The binder covered a largely helical surface of an anti-anti-sigma regulatory factor (an antagonist of an anti-sigma factor). Leucine, isoleucine, valine and methionine side chains made much of this surface hydrophobic, alongside a short loop, polar groups and several basic residues.

Target sequence: MSSDSPFYQTAQTDGVSIVTVLDPELLKGEKETFYGLAESLAADVTSQGVVLNLANVRVFQSTMLGVMINFQKRLKEHEKGLRLCSVDSQVLRVFQLTKMDQIFDIQPNESAAIQSIQGKLGSGWLSKLRGMFGNSHGH

The starting design was a 63-residue minibinder that met this surface mainly through its second and third helices.

Starting sequence: EREREREESREERERRFIKYVIKFLSELIIYLSGWAADDGDEETRRLIRFLRPRRRALARELQ

Folding the sequences together gives this model.
Amino acid sequence: MSSDSPFYQTAQTDGVSIVTVLDPELLKGEKETFYGLAESLAADVTSQGVVLNLANVRVFQSTMLGVMINFQKRLKEHEKGLRLCSVDSQVLRVFQLTKMDQIFDIQPNESAAIQSIQGKLGSGWLSKLRGMFGNSHGH
Amino acid sequence: EREREREESREERERRFIKYVIKFLSELIIYLSGWAADDGDEETRRLIRFLRPRRRALARELQ
């Protein structure tokens, strides 16, 4: 299966599929294009989940969210997660005001997103929990 | 003084941004509504029910 496209680039690292958006037109509602990619990645038995790298997306349109919602739904049907990463600060504000940051799991960078998908095996999550609780309750 | 003037200008920029986000939500809801009508997708309908009150809340912030 070809992973080369004028709209996106795919790679896989440690059982995690990485989709880098090259042209935001991918996210503008080419329904069948995104469905095809989502189905292919969802069916990939070597992949635990997908990281969508948005570093090249500086302007965000509402249909892009619609496409991404469907993408996440398809992955969820196959018990796979979606993580967004490298999101522009203005785009992040749109996510926050619309509460889409409660729908999507947004990580600061690609490495963090990969570890987040692997998180049931990683110690970083436990360290974050200890920090958030400030836990000395076990005294 | 100048800090108050900057704060007022920041408030005006924030109001313009919130208006943009309201328009953004309106367009998203329209897009998703067309999708839900075609596919009969209950999860998409639940998301629309979540988004409409959020748009209304943002609109109230402008008043």

All structures and binding effects described here were predicted by computation, and none was measured in a laboratory. Each variant was made from, and compared with, the current lead, meaning the best design up to that point. Replacements always refer to the binder.

## Variant 1

With p.Leu28Lys + p.Leu47Ile, predicted affinity fell sharply. Leu28 in helix 2 had rested against target Leu65, and Leu47 in helix 3 against target Ile69. The variant could not be placed reliably. Burying a charged lysine was a plausible cause, although the two replacements were not separated.

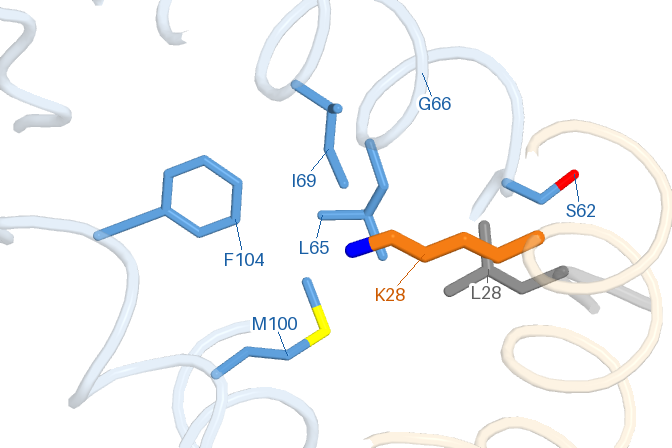
Close-up of p.Leu28Lys near target Leu65, Ile69 and Met100, with the old side chain gray, the new one orange and target residues blue. Only one of the repeated predictions is pictured each time, with dashes for its possible hydrogen bonds; only those that persist from model to model count as bonds in the text.

## Variant 2

The combination p.Leu25Phe + p.Glu27Lys + p.Leu47Ile came out behind in the prediction. In the current lead, Leu25 and Leu47 touched target Thr98 and Ile69, respectively, while Glu27 hydrogen-bonded to target Ser62. No dependable binding geometry emerged to distinguish the effects of altered shape and reversed charge.

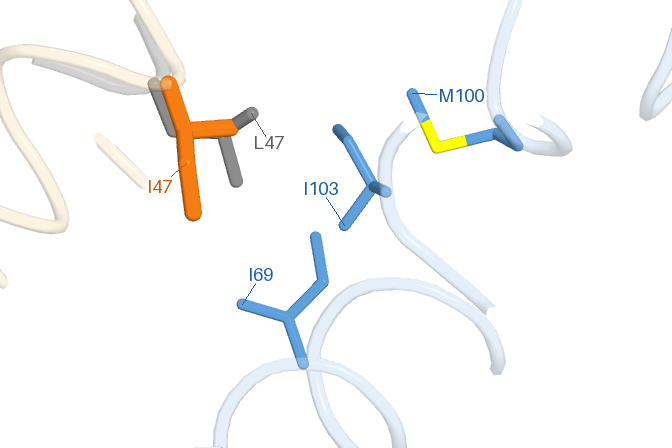
The p.Leu47Ile replacement beside target Ile69, Met100 and Ile103.

## Variant 3

Predicted affinity was much lower for p.Val21Gln + p.Leu28Tyr. Val21 had contacted target Leu97, and Leu28 target Leu65. Larger, more polar side chains may have suited these leucines poorly, but the modelled complex was too uncertain to show this.

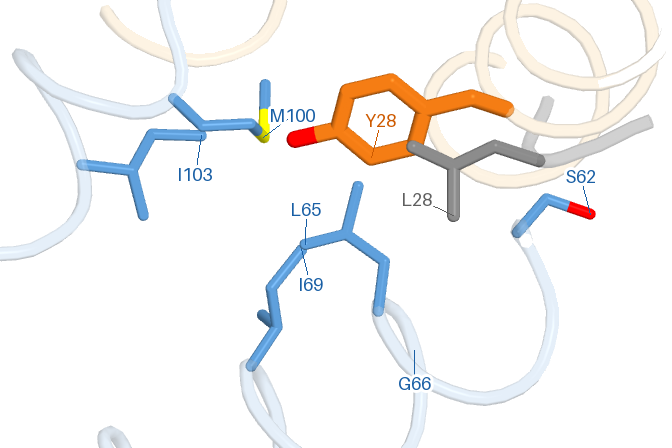
The p.Leu28Tyr replacement near target Leu65, Gly66 and Ile69.

## Variant 4

The replacement p.Leu51Met left predicted affinity essentially unchanged and was not kept. Both side chains lay against target Met100, suggesting that this helix 3 position accepted another hydrophobic residue of similar size.

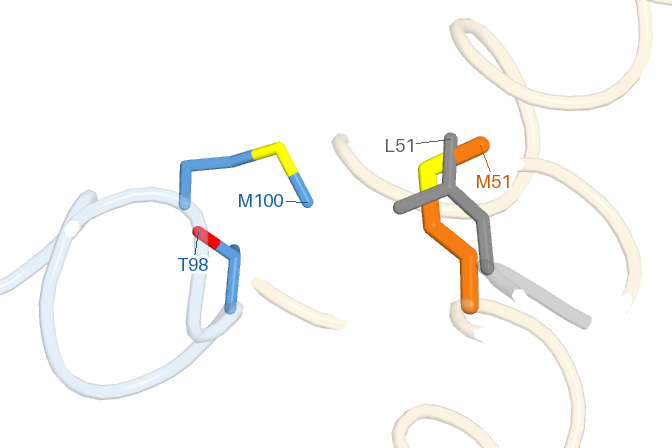
View of p.Leu51Met with target Thr98 and Met100.

## Variant 5

With p.Leu51Ser, predicted affinity fell. Serine lost the contact with target Met100, and binder Arg54 left target Lys99. Binder Tyr31 gained a hydrogen bond to target Tyr35, and binder Trp35 gained contacts with target Ile69 and Lys73, but these apparently did not compensate for the missing hydrophobic bulk.

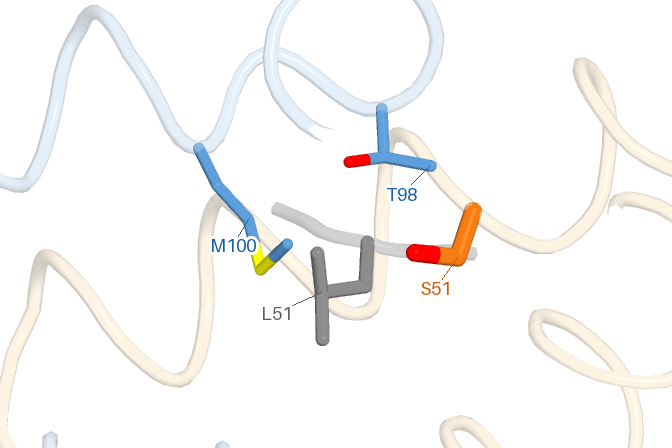
View of p.Leu51Ser with target Thr98 and Met100.

## Variant 6

Predicted affinity stayed about level with p.Glu27Arg, so the starting design remained the current lead. Arginine only grazed target Ser62, to which glutamate had hydrogen-bonded. A new hydrogen bond between binder Thr44 and target Lys73 may have offset that loss.

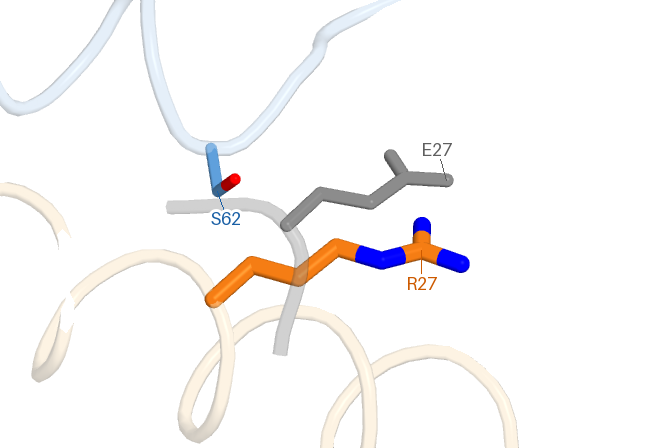
The p.Glu27Arg replacement next to target Ser62.

## Variant 7

Predicted affinity rose with p.Phe24Glu, which became the current lead. From helix 2, phenylalanine had spanned target Phe60, Gln61, Ser62, Leu65, Val94 and Thr98. Glutamate stayed against Phe60 and Gln61 and hydrogen-bonded to the Ser62 backbone. Satisfying that polar group was probably worth more than the ring's broader coverage. Elsewhere, binder Phe50 reached target Ile103, while binder Leu51 lost target Met100.

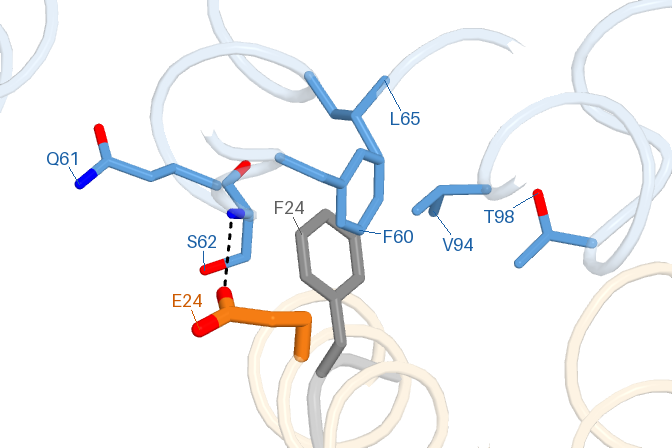
Close-up of p.Phe24Glu among target Phe60, Gln61, Ser62 and Leu65.

## Variant 8

The set p.Tyr20Arg + p.Leu32Phe + p.Glu43Pro came out far behind in the prediction. Tyr20 had lain against target Val59 and Phe60, hydrogen-bonding to the latter's backbone. Leu32 had touched target Ile69, and Glu43 had formed a salt bridge with target Lys76. Proline could not keep that bridge and might have disturbed helix 3, but without a trustworthy pose the cause remained open.

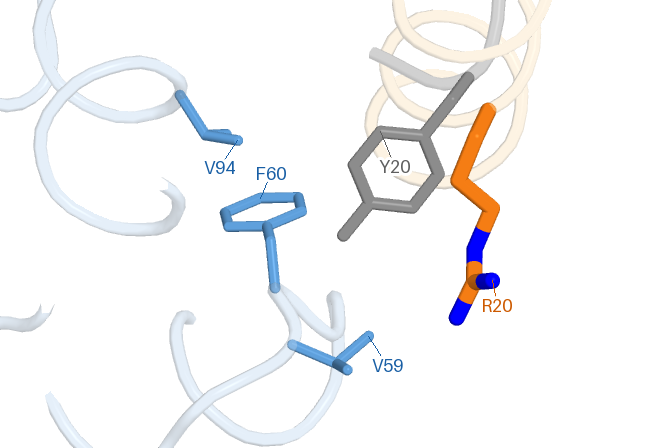
The p.Tyr20Arg replacement beside target Val59, Phe60 and Val94.

## Variant 9

For p.Arg54Gln, predicted affinity was higher, and the replacement was carried forward. Both residues reached from helix 3 to target Thr98 and Lys99, so the contacts did not explain the gain. Removing a positive charge beside that lysine may have eased repulsion.

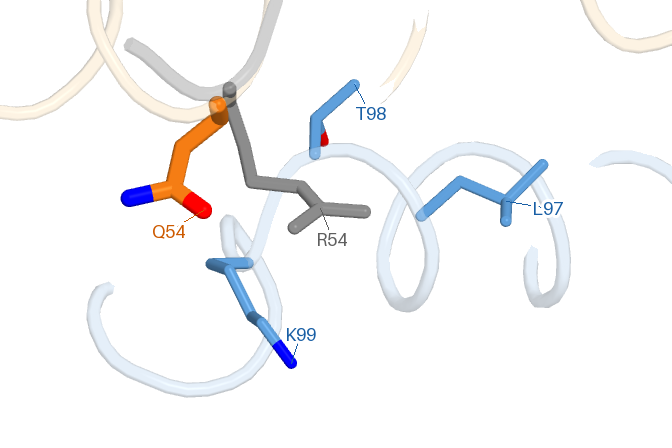
View of p.Arg54Gln with target Leu97, Thr98 and Lys99.

## Variant 10

The pair p.Ser33Glu + p.Asp41Ser came out ahead in the prediction, and both were retained. Position 33 in helix 2 made no lasting target contact before or after. In the binder's loop, Ser41 only brushed target Lys73, with which Asp41 had formed a salt bridge. These contacts offered no explanation for the improvement.

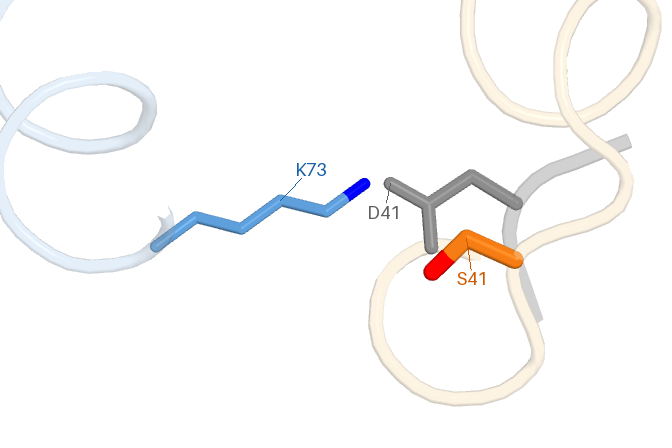
The p.Asp41Ser replacement next to target Lys73.

## Variant 11

With p.Ile22Val + p.Glu24Phe + p.Leu47Ile, predicted affinity fell steeply. Glu24 had been hydrogen-bonding to both the backbone and side chain of target Ser62, and phenylalanine exchanged those bonds for wider packing. Position 22 had no stable target contact in either form, while Ile47 kept target Ile69 but lost Ile103. Binder Ser41 settled against target Lys73, and binder Gln54 left target Thr98.

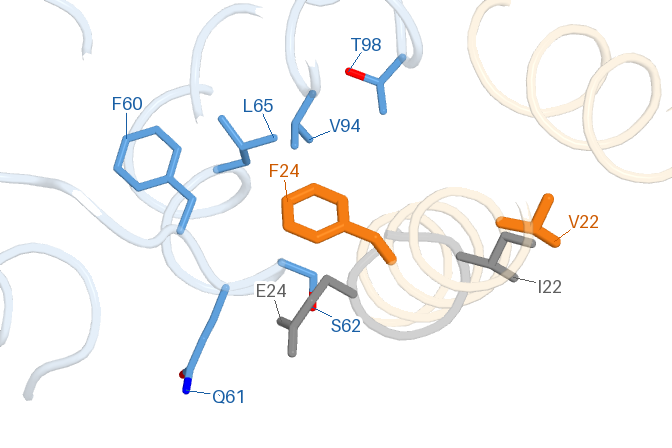
View of p.Glu24Phe + p.Ile22Val with target Phe60, Gln61 and Ser62.

## Variant 12

Predicted affinity was far lower with p.Arg2Phe + p.Glu24Phe. Position 2, near the binder's amino terminus, engaged the target in neither form. Phe24 gave up the hydrogen bonds to target Ser62, and binder Val21, Leu28 and Gln54 lost target Val94, Ile69 and Thr98, respectively, making position 24 the likelier cause.

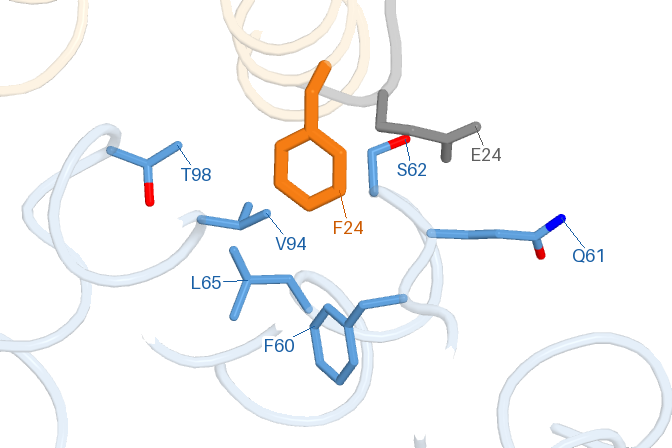
Close-up of p.Glu24Phe near target Ser62, Val94 and Thr98.

## Variant 13

The pair p.Glu24Phe + p.Tyr31Ile came out far behind in the prediction. In helix 2, Ile31 sat against target Ser62 and Thr63, whereas tyrosine had only skimmed target Lys31. However, the Glu24 hydrogen bonds disappeared, as did the contacts of binder Val21 and Gln54 with target Val94 and Thr98.

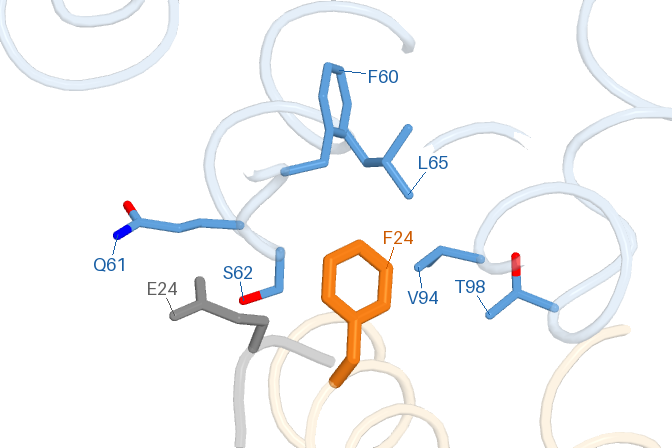
The p.Glu24Phe replacement beside target Gln61, Ser62 and Leu65.

## Variant 14

A large fall in predicted affinity followed p.Trp35Tyr + p.Ser41Gln + p.Leu58Gln. Trp35 had covered target Ile69 and Asn70, Ser41 had lightly touched target Lys73, and Leu58 in helix 3 had met target Leu97. Reduced hydrophobic coverage was a possible reason, though the variant's placement was unresolved.

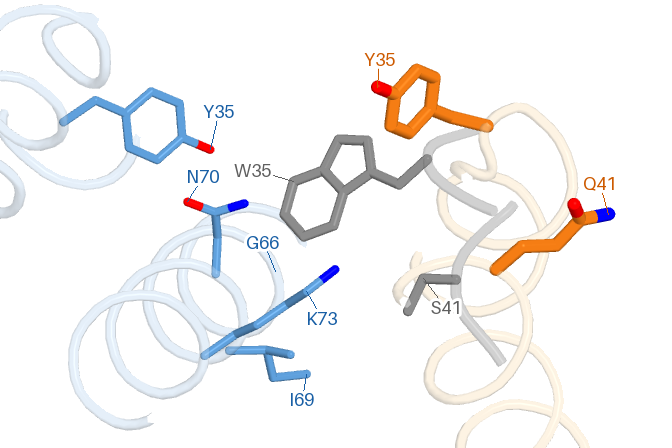
View of p.Trp35Tyr + p.Ser41Gln with target Ile69, Asn70 and Lys73.

## Variant 15

With p.Glu24Phe alone, predicted affinity was much lower. The ring regained its broad footprint but could not hydrogen-bond to target Ser62, and binder Val21, Leu28 and Gln54 lost the same contacts as in variant 12. This replacement could therefore have accounted for the losses in variants 11 to 13.

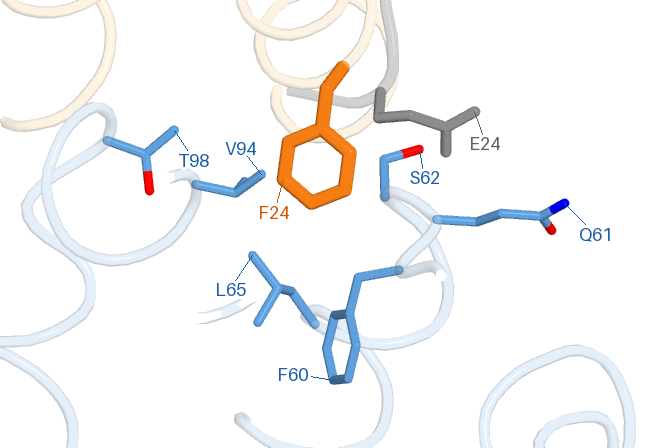
Close-up of p.Glu24Phe with target Phe60, Ser62 and Thr98.

## Variant 16

Predicted affinity fell markedly for p.Phe17Leu + p.Glu24Phe. In helix 2, Phe17 had covered target Arg93, Val94 and Leu97, whereas the smaller leucine reached only Leu97. The changes seen with Phe24 alone also recurred, obscuring any separate cost at position 17.

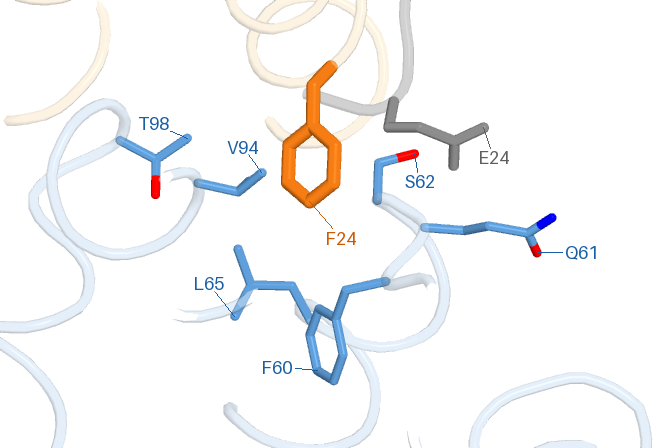
The p.Glu24Phe replacement near target Ser62, Leu65 and Val94.

## Variant 17

The combination p.Leu25Tyr + p.Leu28Lys came out far behind in the prediction. Leu25 had contacted target Thr98, and Leu28 had nestled among target Leu65, Ile69 and Met100. No reliable complex was obtained. As in variant 1, lysine probably suited this nonpolar patch poorly, though the tyrosine may have contributed.

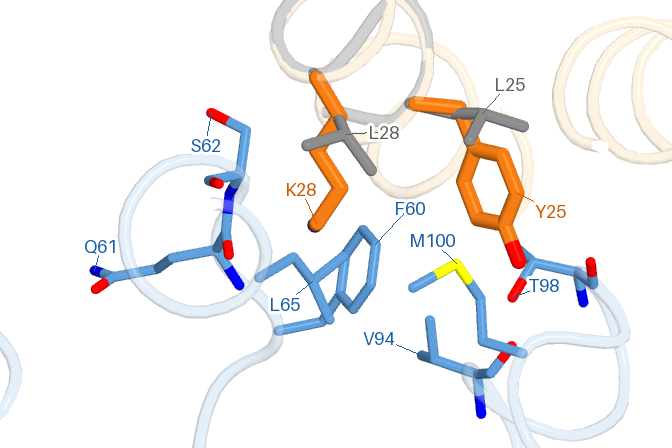
The p.Leu28Lys + p.Leu25Tyr variant laid onto the current lead's pose, near target Leu65, Thr98 and Met100.

## Variant 18

With p.Arg2Phe + p.Glu3Ile + p.Tyr31Ile, predicted affinity rose, and all three entered the current lead. Positions 2 and 3 formed no persistent target contacts before or after. Ile31 exchanged tyrosine's marginal contact with target Lys31 for packing against target Ser62. That closer fit may have helped, but its contribution was not isolated.

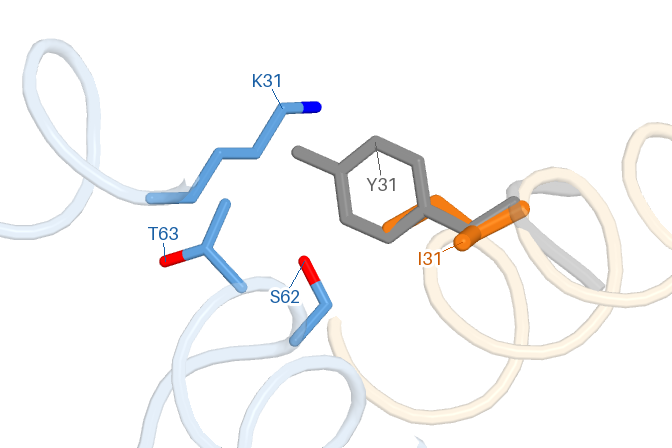
View of p.Tyr31Ile with target Lys31, Ser62 and Thr63.

## Variant 19

Predicted affinity was far lower with p.Glu24Phe, which was not kept. The hydrogen bonds to target Ser62 again gave way to wider packing. Binder Val21 gained target Leu97, but binder Leu28 and Gln54 lost target Met100 and Thr98, respectively.

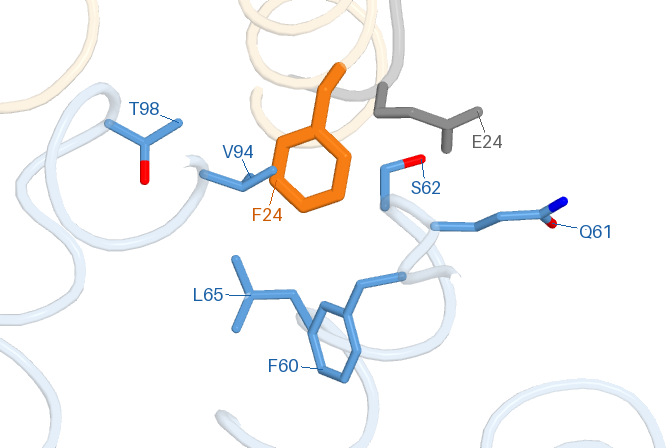
Close-up of p.Glu24Phe beside target Gln61, Ser62 and Thr98.

## The resulting design

Variant 18 was the best overall and came out far ahead of the starting design in the prediction, with a confidently modelled interface. It carried p.Arg2Phe + p.Glu3Ile + p.Phe24Glu + p.Tyr31Ile + p.Ser33Glu + p.Asp41Ser + p.Arg54Gln.

Final sequence: EFIREREESREERERRFIKYVIKELSELIIILEGWAADDGSEETRRLIRFLRPQRRALARELQ

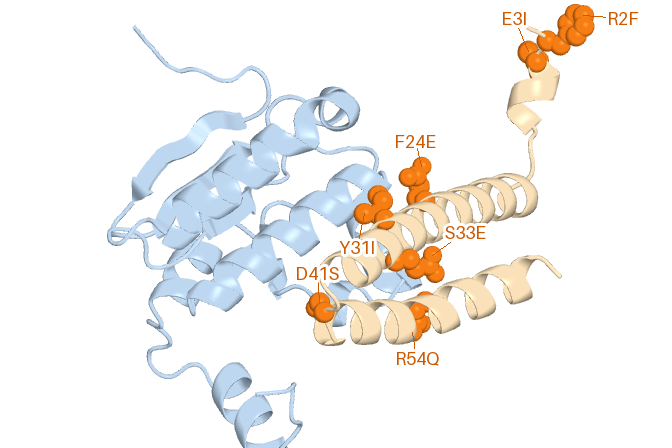
The whole final complex, with the target pale blue, the binder pale orange and side chains that differ from the start as orange spheres.

## What the predictions favored

The clearest preference was for glutamate over phenylalanine at binder position 24, hydrogen-bonded to target Ser62. Beside it, the predictions favored hydrophobic coverage: binder Leu28, Leu32, Trp35, Leu47, Phe50 and Leu51 lay over the patch formed by target Leu65, Ile69, Met100 and Ile103. Binder Phe17, Val21 and Leu58 covered target Val94 and Leu97. Among these, only position 51 was varied alone, and it accepted leucine or methionine.

Around this core, the best design paired binder Glu14, Asp39 and Glu43 with target Arg93, Lys73 and Lys76. Binder Tyr20, Glu27 and Thr44 hydrogen-bonded to target Phe60, Ser62 and Lys73, although position 27 also tolerated arginine. Neutral glutamine was preferred to arginine at position 54, while Ile31 and Ser41 were favored only in combinations.

The predictions argued against phenylalanine at binder position 24 and serine at position 51. Less certainly, because other replacements always accompanied them, they also disfavored lysine or tyrosine at position 28 and isoleucine at position 47.